Side-chain replacements in a minibinder against a DUF7831 protein

The site on this DUF7831 domain-containing protein from Hyphomicrobiales posed a problem of mixed chemistry. A binder had to cover hydrophobic side chains on a helix and nearby loops while accommodating the charged groups and exposed backbone around them. All structures and changes in binding described here came from computation, and none was measured.

Target sequence: MPIRRETYITRQMLQNEPDTLFVFSDTLIGKGSDGHAQEMRGEPNAVGIPTKKLPTMDPSAFFVDGDEGFFLLAAEPPFRRLTTHLQAGGIVVWPAAGIGTGAADLQTRAPIIWARLERAREILFAWQ

Starting binder, 63 residues in three helices: MEGLSDKELWELIKKDLIKELKKKGYSDEITKYMIKLFKKQFDKDPKKFLFTYKFVKKILKKQ

Predicted complex (target, then binder):
């Protein structure tokens, strides 16, 4: 019950469920309109997990495993927010397609970062 | 860093993070954004940020 999976997440859903946290793939700089970011960025209950550095498609915009430390620093607060929310009995919506699976393609581009992200997700989902 | 104020501690961490970001090839523009992000995290919870930062420093040493 605490984690809900949705294929399509809209801004209307966030506005209708202000006490639910909705997760999306974000950039380190917190900008861009790719994927669910267009629907979710700016809403108080949107939680961005950085899966790219920049919103562009240049090679420098993507995480590689050399970025692991900076990824961990940037990702710790959103995962802590999600954990705290679940512990308080709240609901978290995780995209059915996953986080870091679209253009970011962490599994291919940054397998060590992908393993860190997936371990954090597994821990989070264990609250179900 | 026992004995340092939060402000003094942040200045040391900031200097180190800028050095590490430049070593990894981050532009000055991206570095500015990331330092702002990390400052917000530090201000919210200095002890938690420091714990995570120390772990990250170990990762950076291995690379």
């Amino acid at each position: 019950m605490p984690i809900r999976r949705e294929t399509y997440i809209t801004r209307q859903m966030l506005q209708n469920e202000p006490d639910t946290l909705f997760v999306f793939s974000d950039t380190l700089i917190g900008k861009g309109s790719d994927g669910h970011a267009q629907e979710m960025r700016g809403e108080p209950n949107a939680v961005g997990i950085p899966t790219k550095k920049l919103p562009t498609m240049d090679p420098s915009a993507f995480f590689v495993d050399g970025d692991e430390g900076f990824f961990l620093l940037a990702a710790e607060p959103p995962f802590r927010r999600l954990t705290t929310h679940l512990q308080a009995g709240g609901i978290v919506v995780w995209p059915a397609a996953g986080i870091g699976t679209g253009a970011a393609d962490l599994q291919t581009r940054a397998p060590i970062i992908w393993a860190r992200l997936e371990r954090a997700r597994e821990i989070l989902f264990a609250w179900q | 860093m026992e004995g340092l104020s939060d402000k003094e501690l942040w200045e040391l961490i900031k200097k180190d993070l800028i050095k590490e970001l430049k070593k990894k090839g981050y532009s000055d523009e991206i570095t500015k954004y990331m330092i702002k992000l990390f400052k917000k995290q530090f201000d919210k919870d200095p002890k938690k940020f420091l714990f995570t930062y120390k772990f990250v420093k170990k990762i950076l040493k291995k690379q």

In the starting model, the binder's first helix lay against target Phe70. Its second reached target Leu28, Ile29, Leu54 and Ala74, and its third ran along target Gly69 and Leu73. Each design made one replacement in the best design so far and was compared with it.

Design 1. The replacement p.Lys24Arg, in the binder's first helix, was predicted to be beneficial. Both side chains packed against target Phe70. Elsewhere, binder Thr52 gained contact with target Glu76, while binder Glu20 and Leu37 loosened from target Phe70 and Ala74, respectively. Arginine's flat guanidinium group may suit an aromatic neighbour, although the contacts offered no clear explanation. Arg24 was carried forward.

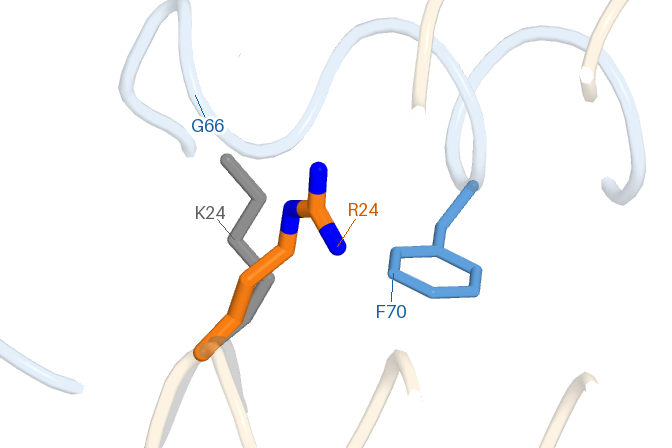
The p.Lys24Arg site with target Gly66 and Phe70, showing the old side chain in gray, the new one in orange and target residues in blue. Each close-up shows one of several predicted models, with close polar atoms joined by dashes; the discussion ignores those that don't recur across predictions.

Design 2. In the loop after the first helix, p.Tyr26Trp was predicted to be severely damaging. Binder Tyr26 had packed against target Lys53 and Phe70 and formed a hydrogen bond with target Asp67. The tryptophan variant could not be placed reliably on the target. A bulkier ring without the hydroxyl probably could not satisfy the same neighbours, and Tyr26 was retained.

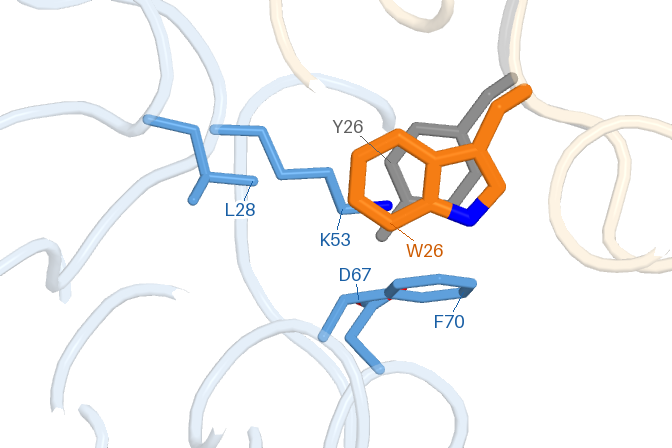
The p.Tyr26Trp variant overlaid on the earlier pose, with target Leu28, Lys53, Asp67 and Phe70.

Design 3. With p.Phe49Lys in the third helix, the binder was predicted to bind far more weakly. Its phenylalanine had rested against target Leu73, and with lysine no trustworthy arrangement of the complex emerged. A flexible, charged chain was presumably a poor substitute for a broad nonpolar ring. Phe49 stayed.

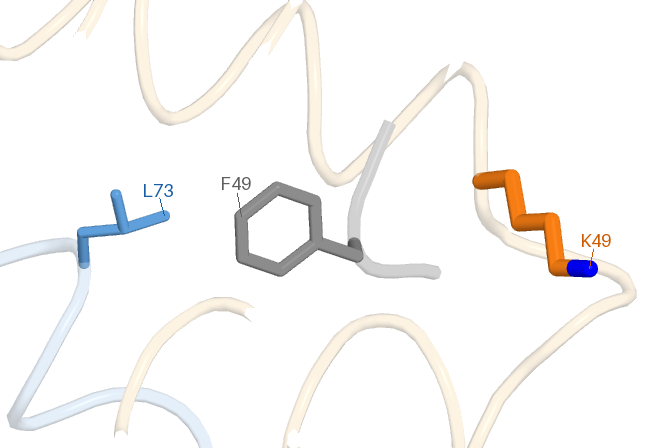
The p.Phe49Lys variant superimposed on the earlier pose, beside target Leu73.

Design 4. Introducing p.Leu37Arg into the second helix was predicted to stabilize the complex. Leucine had only grazed target Leu28 and Ala74. Arginine packed against both and formed hydrogen bonds to the backbone of target Thr27, Leu28 and Ala74, although binder Phe55 lost contact with target Leu72 and Arg116. A long, positive side chain appeared to suit this partly polar spot. This became the best design so far.

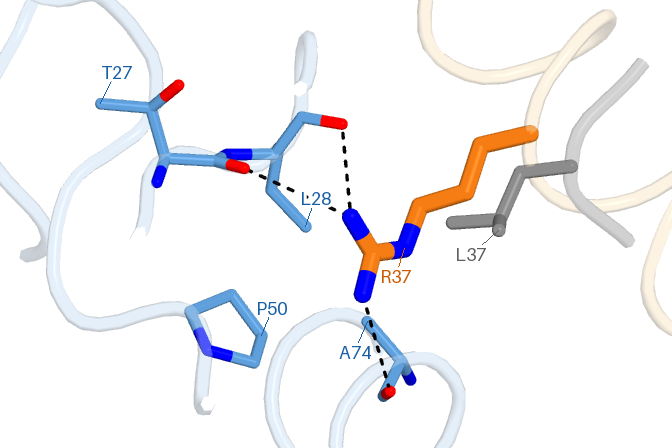
The p.Leu37Arg site among target Thr27, Leu28, Pro50 and Ala74.

Design 5. The replacement p.Ser5Thr, in the binder's N-terminal loop, was predicted to be neutral. Neither residue made lasting contact with the target, which probably explained why the extra methyl group mattered little. The hydrogen bond from binder Arg37 to target Thr27 disappeared without evident cost. Ser5 was kept.

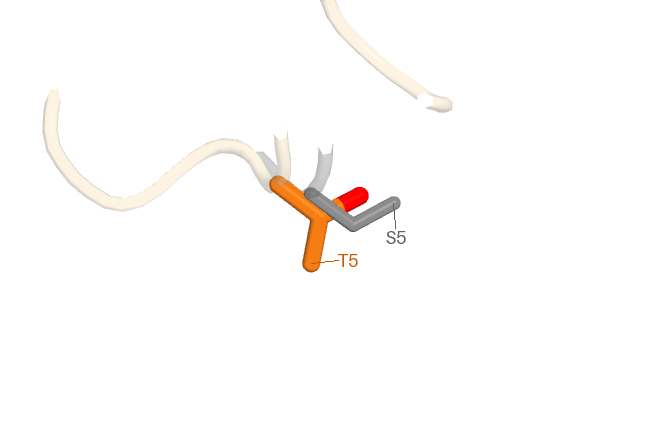
The p.Ser5Thr site, with no target residue near enough to draw.

Design 6. Returning to the second helix, p.Arg37Lys was predicted to be tolerated, with essentially no change in binding. Lysine lost arginine's backbone hydrogen bonds and only brushed target Leu28 and Ala74. Meanwhile, binder Arg24 and Tyr33 gained hydrogen bonds to the backbone of target Gly66 and Ile29, respectively. These may have compensated, or the shared positive charge may have mattered more than any particular bond. Arg37 remained.

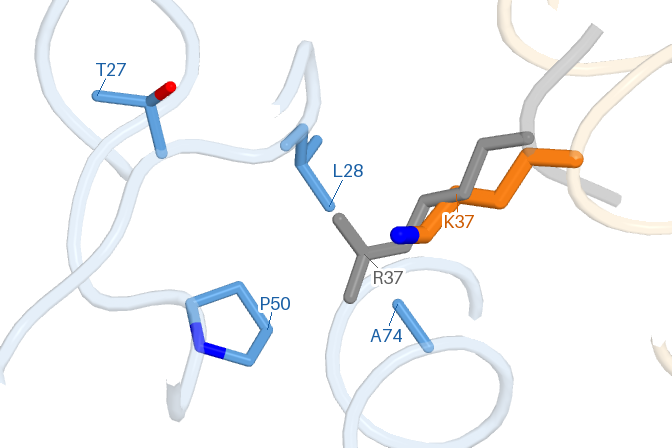
The p.Arg37Lys site with target Thr27, Leu28, Pro50 and Ala74.

Design 7. The variant carrying p.Tyr33Gly, also in the second helix, was predicted to bind more tightly. Tyrosine had packed against target Ile29 and Lys31, whereas glycine scarcely reached target Leu28 and Ile29. However, binder Glu29 now met target Leu54, and binder Ile30 met target Lys53. Binder Arg37 gained a salt bridge with target Asp26 while losing its hydrogen bond to target Ala74. Removing the ring may have let the helix settle more favorably, despite glycine's low helix propensity. Gly33 was adopted.

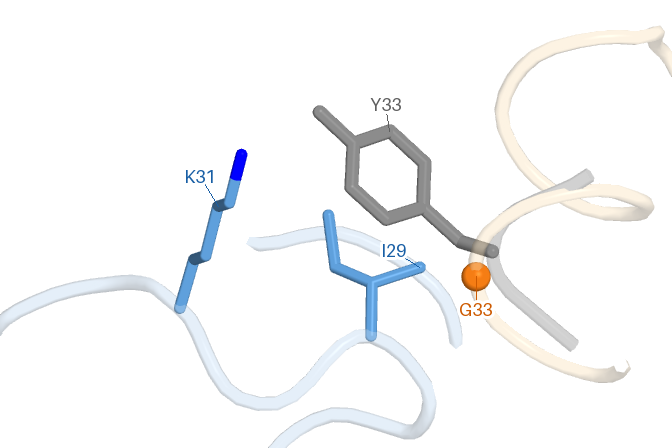
The p.Tyr33Gly site next to target Ile29 and Lys31.

Design 8. In the first helix, p.Arg24Trp was predicted to be deleterious. By this stage binder Arg24 touched target Phe70 only lightly, and tryptophan packed against it more fully. That added contact did not explain the outcome. Losing the positive charge near the target's acidic Asp67 was one possible cause. Arg24 was retained.

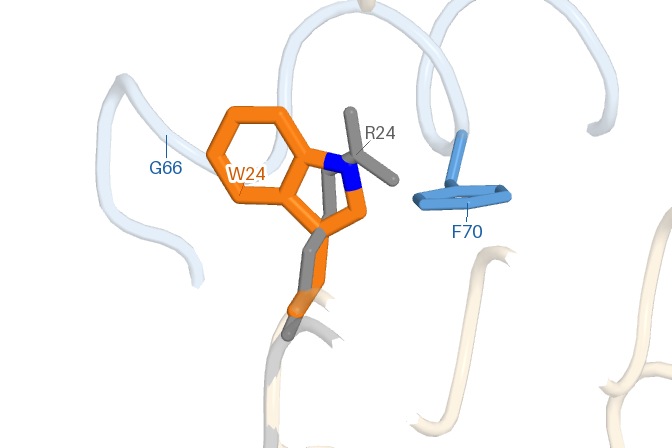
The p.Arg24Trp site beside target Gly66 and Phe70.

Design 9. The third-helix replacement p.Val56Leu scored below the best design so far in predicted binding. Leucine kept valine's contacts with target Gly69 and Leu73 and added Phe70, while binder Tyr53 lost contact with target Leu73. Because target Gly69 lets a partner helix approach closely, the longer side chain may have disturbed a snug fit. Val56 stayed.

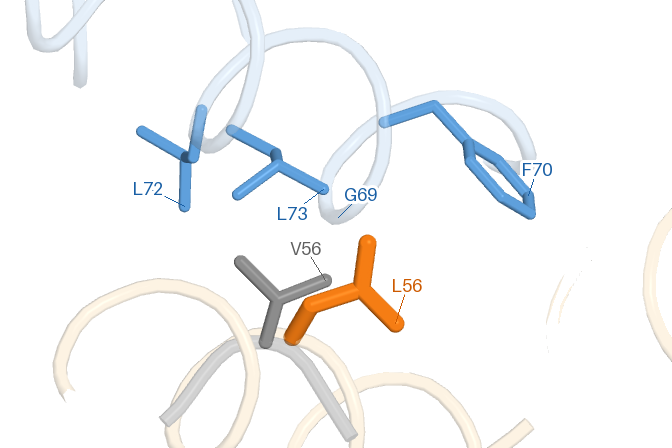
The p.Val56Leu site facing target Gly69, Phe70, Leu72 and Leu73.

Design 10. Substituting p.Phe49Ile in the third helix was predicted to destabilize the complex greatly. Isoleucine lost the packing against target Leu73 and made only glancing contact with target Pro77 and Arg80. Binder Phe38 also left target Ala74, and binder Gln41 lost its hydrogen bond to the backbone of target Leu73. Taken with the lysine variant, this suggested that the ring's size and shape mattered beyond hydrophobicity alone. Phe49 was kept.

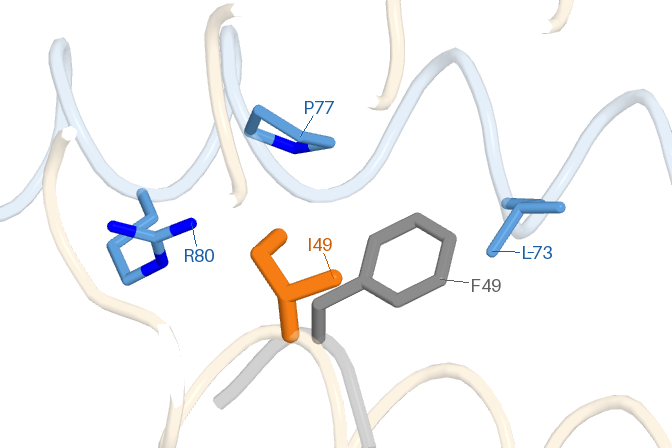
The p.Phe49Ile site with target Leu73, Pro77 and Arg80.

Design 11. Near the end of the third helix, p.Ile59Asp was predicted to be strongly deleterious. Aspartate still packed against target Glu68, as isoleucine had, and added a salt bridge with target Arg116. Elsewhere, binder Tyr26 lost contact with target Phe70, and the salt bridge from binder Arg37 to target Asp26 broke. Placing a carboxylate against a glutamate, at the expense of nonpolar surface, plausibly outweighed the new ion pair. Ile59 remained.

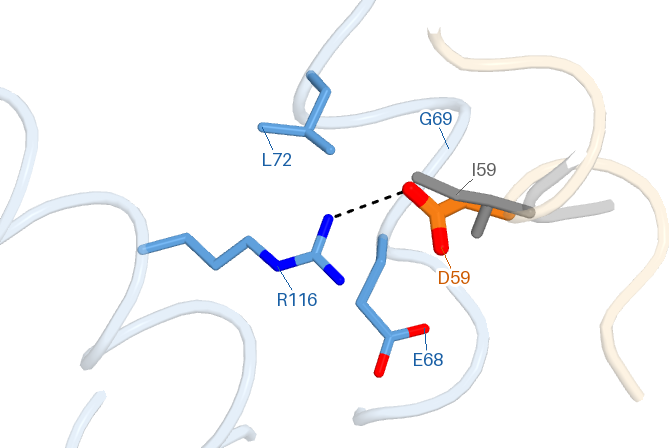
The p.Ile59Asp site among target Glu68, Gly69, Leu72 and Arg116.

Design 12. The replacement p.Leu21Ala, in the first helix, was predicted to be advantageous. Leucine had packed against target Phe70, which alanine hardly reached. In exchange, binder Leu17 and Glu20 closed onto that ring, and binder Arg24 formed a hydrogen bond to the backbone of target Gly66. The smaller side chain seemed to make room for its neighbours. This became the best design so far.

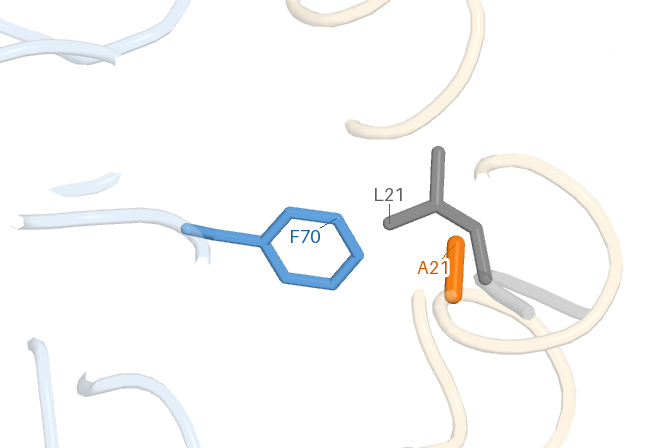
The p.Leu21Ala site facing target Phe70.

Design 13. With p.Ile30Phe in the second helix, predicted binding was about the same. Phenylalanine preserved the contacts with target Lys53 and Leu54 and extended to target Leu28 and Ile29. However, binder Glu29 left target Leu54, and binder Arg37 lost its links to target Asp26 and Thr27 while regaining one to Ala74. The gains and losses may have cancelled. Ile30 was retained.

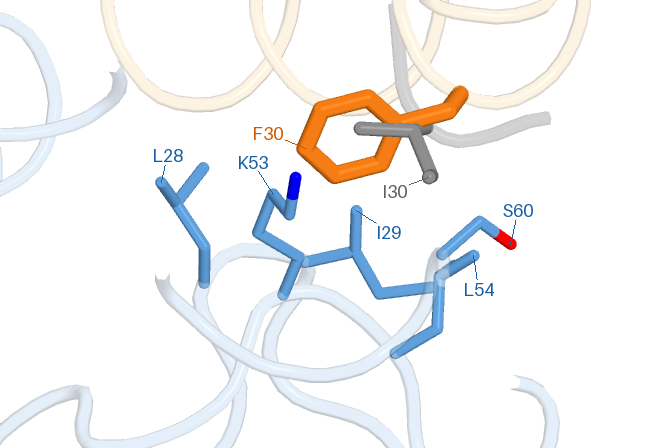
The p.Ile30Phe site with target Leu28, Ile29, Lys53, Leu54 and Ser60.

Design 14. The binder bearing p.Met34Trp, midway along the second helix, was predicted to bind more weakly. Methionine had lain against target Leu28 and Phe70. Tryptophan touched these as well as target Phe63 and Ala74, but binder Tyr26 lost its packing against target Lys53. The rigid indole may have crowded a space that flexible methionine filled comfortably. Met34 stayed.

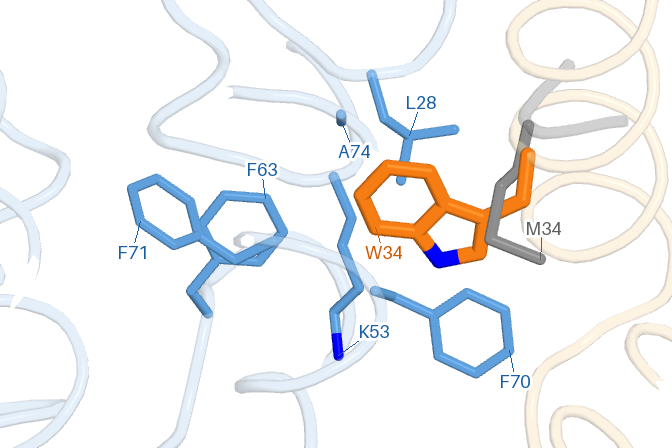
The p.Met34Trp site among target Leu28, Lys53, Phe63, Phe70, Phe71 and Ala74.

Design 15. In the first helix, p.Glu20His was predicted to be neutral. Both residues packed against target Phe70, suggesting that this contact did not require a negative charge. Binder Leu17 shifted from target Phe70 to Leu73, and binder Arg24 traded its packing against Phe70 for contact with target Gly66 and a salt bridge with Asp67. Glu20 was kept.

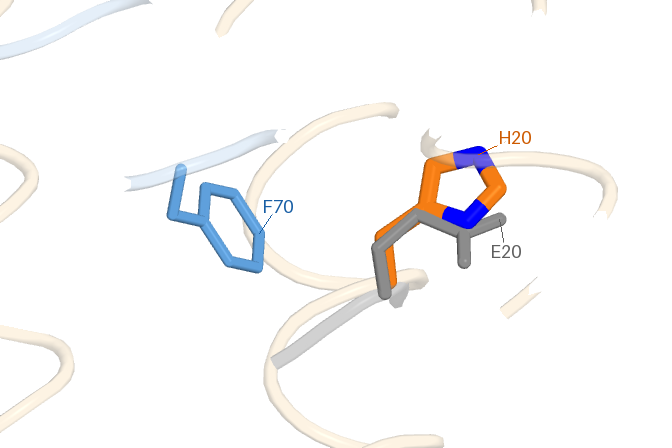
The p.Glu20His site beside target Phe70.

Design 16. Late in the second helix, p.Gln41Glu scored level with the best design so far in predicted binding. The two similarly shaped side chains both rested against target Pro77, and binder Ala21 gained contact with target Phe70. Exchanging an amide for a carboxylate apparently mattered little at this edge. Gln41 remained.

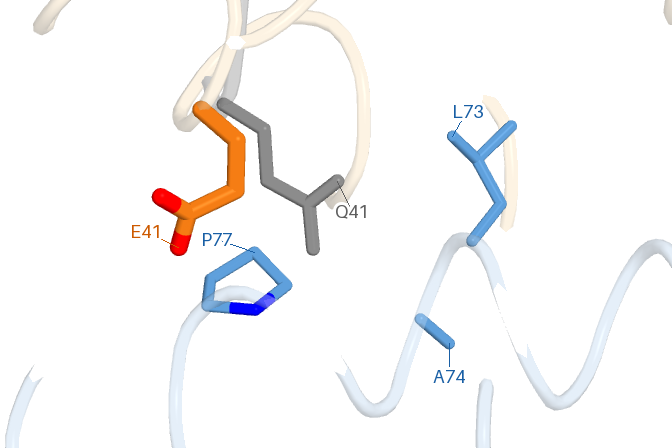
The p.Gln41Glu site with target Leu73, Ala74 and Pro77.

Design 17. The second-helix replacement p.Phe38Leu was predicted to be tolerated, without gain. Leucine held the contacts with target Leu73 and Ala74 but no longer reached Phe70. Binder Leu17 and Ala21 gained packing against target Leu73 and Phe70, respectively, perhaps making up the difference. Phe38 was retained.

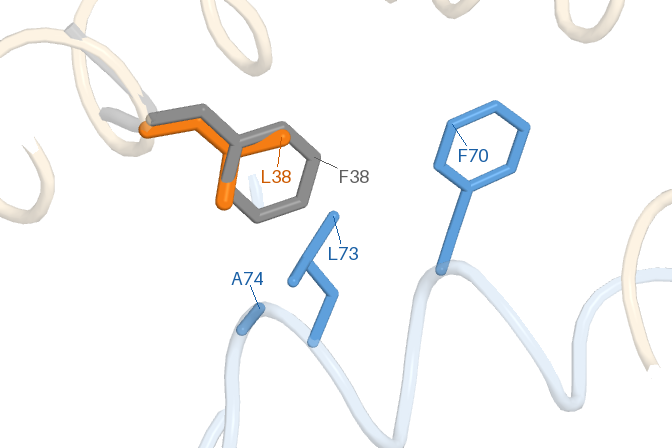
The p.Phe38Leu site facing target Phe70, Leu73 and Ala74.

Design 18. Placing p.Leu17Glu in the first helix was predicted to be damaging. Leucine had packed against target Phe70, whereas glutamate only skimmed Phe70 and Leu73. Binder Arg24 and Leu60 also lost contact with target Phe70, although Arg24 gained a salt bridge with target Asp67. A carboxylate was probably ill suited to covering this hydrophobic patch. Leu17 stayed.

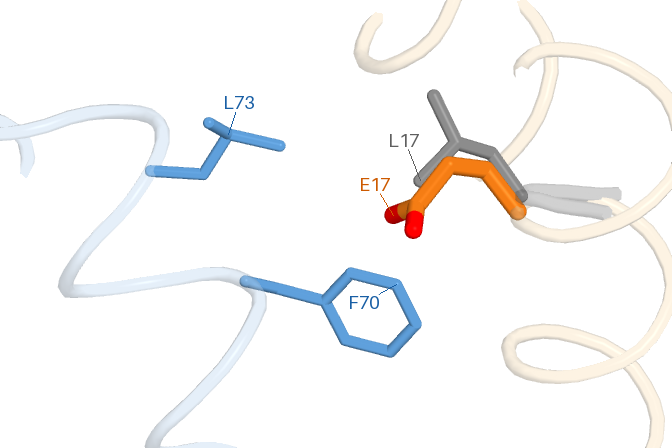
The p.Leu17Glu site near target Phe70 and Leu73.

Design 19. At the same position, p.Leu17Met was predicted to leave binding essentially unchanged. Methionine packed against target Phe70 as leucine had, and binder Tyr53 gained contact with target Leu73. The contrast with glutamate suggested that nonpolar character mattered more here than exact shape. Leu17 was kept.

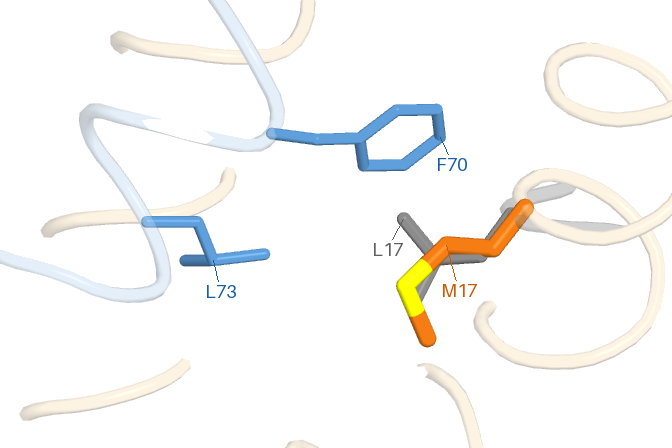
The p.Leu17Met site with target Phe70 and Leu73.

The best design overall was design 12, carrying p.Leu21Ala/p.Lys24Arg/p.Tyr33Gly/p.Leu37Arg. It was predicted to bind much more tightly than the starting binder, and its interface was modelled with confidence.

Final sequence: MEGLSDKELWELIKKDLIKEAKKRGYSDEITKGMIKRFKKQFDKDPKKFLFTYKFVKKILKKQ

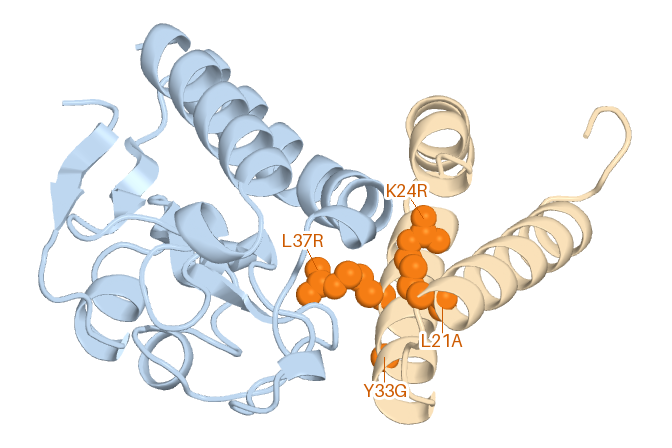
The whole final complex, with the target in pale blue, the binder in pale orange and the side chains that differ from the start as orange spheres.

For this target, the predictions favored close nonpolar cover of its Phe70 and Leu73. On the binder, that meant phenylalanine at 49, compact valine at 56, methionine at 34, leucine or methionine at 17, and phenylalanine or leucine at 38. Around this core, they favored binder Tyr26 bonding to target Asp67, Ile59 against target Glu68, arginine at 24 near target Gly66, and arginine or lysine at 37 near target Asp26 to Leu28. Small residues were preferred at binder positions 21 and 33, while 5, 20, 30 and 41 accepted the alternatives tried.

The predictions disfavored tryptophan at binder positions 24, 26 and 34, leucine at 56, acidic residues at 17 and 59, and lysine or isoleucine at 49. Extra contacts or a new salt bridge did not by themselves improve predicted binding, and a side chain seemed most useful when it let its neighbours fit as well.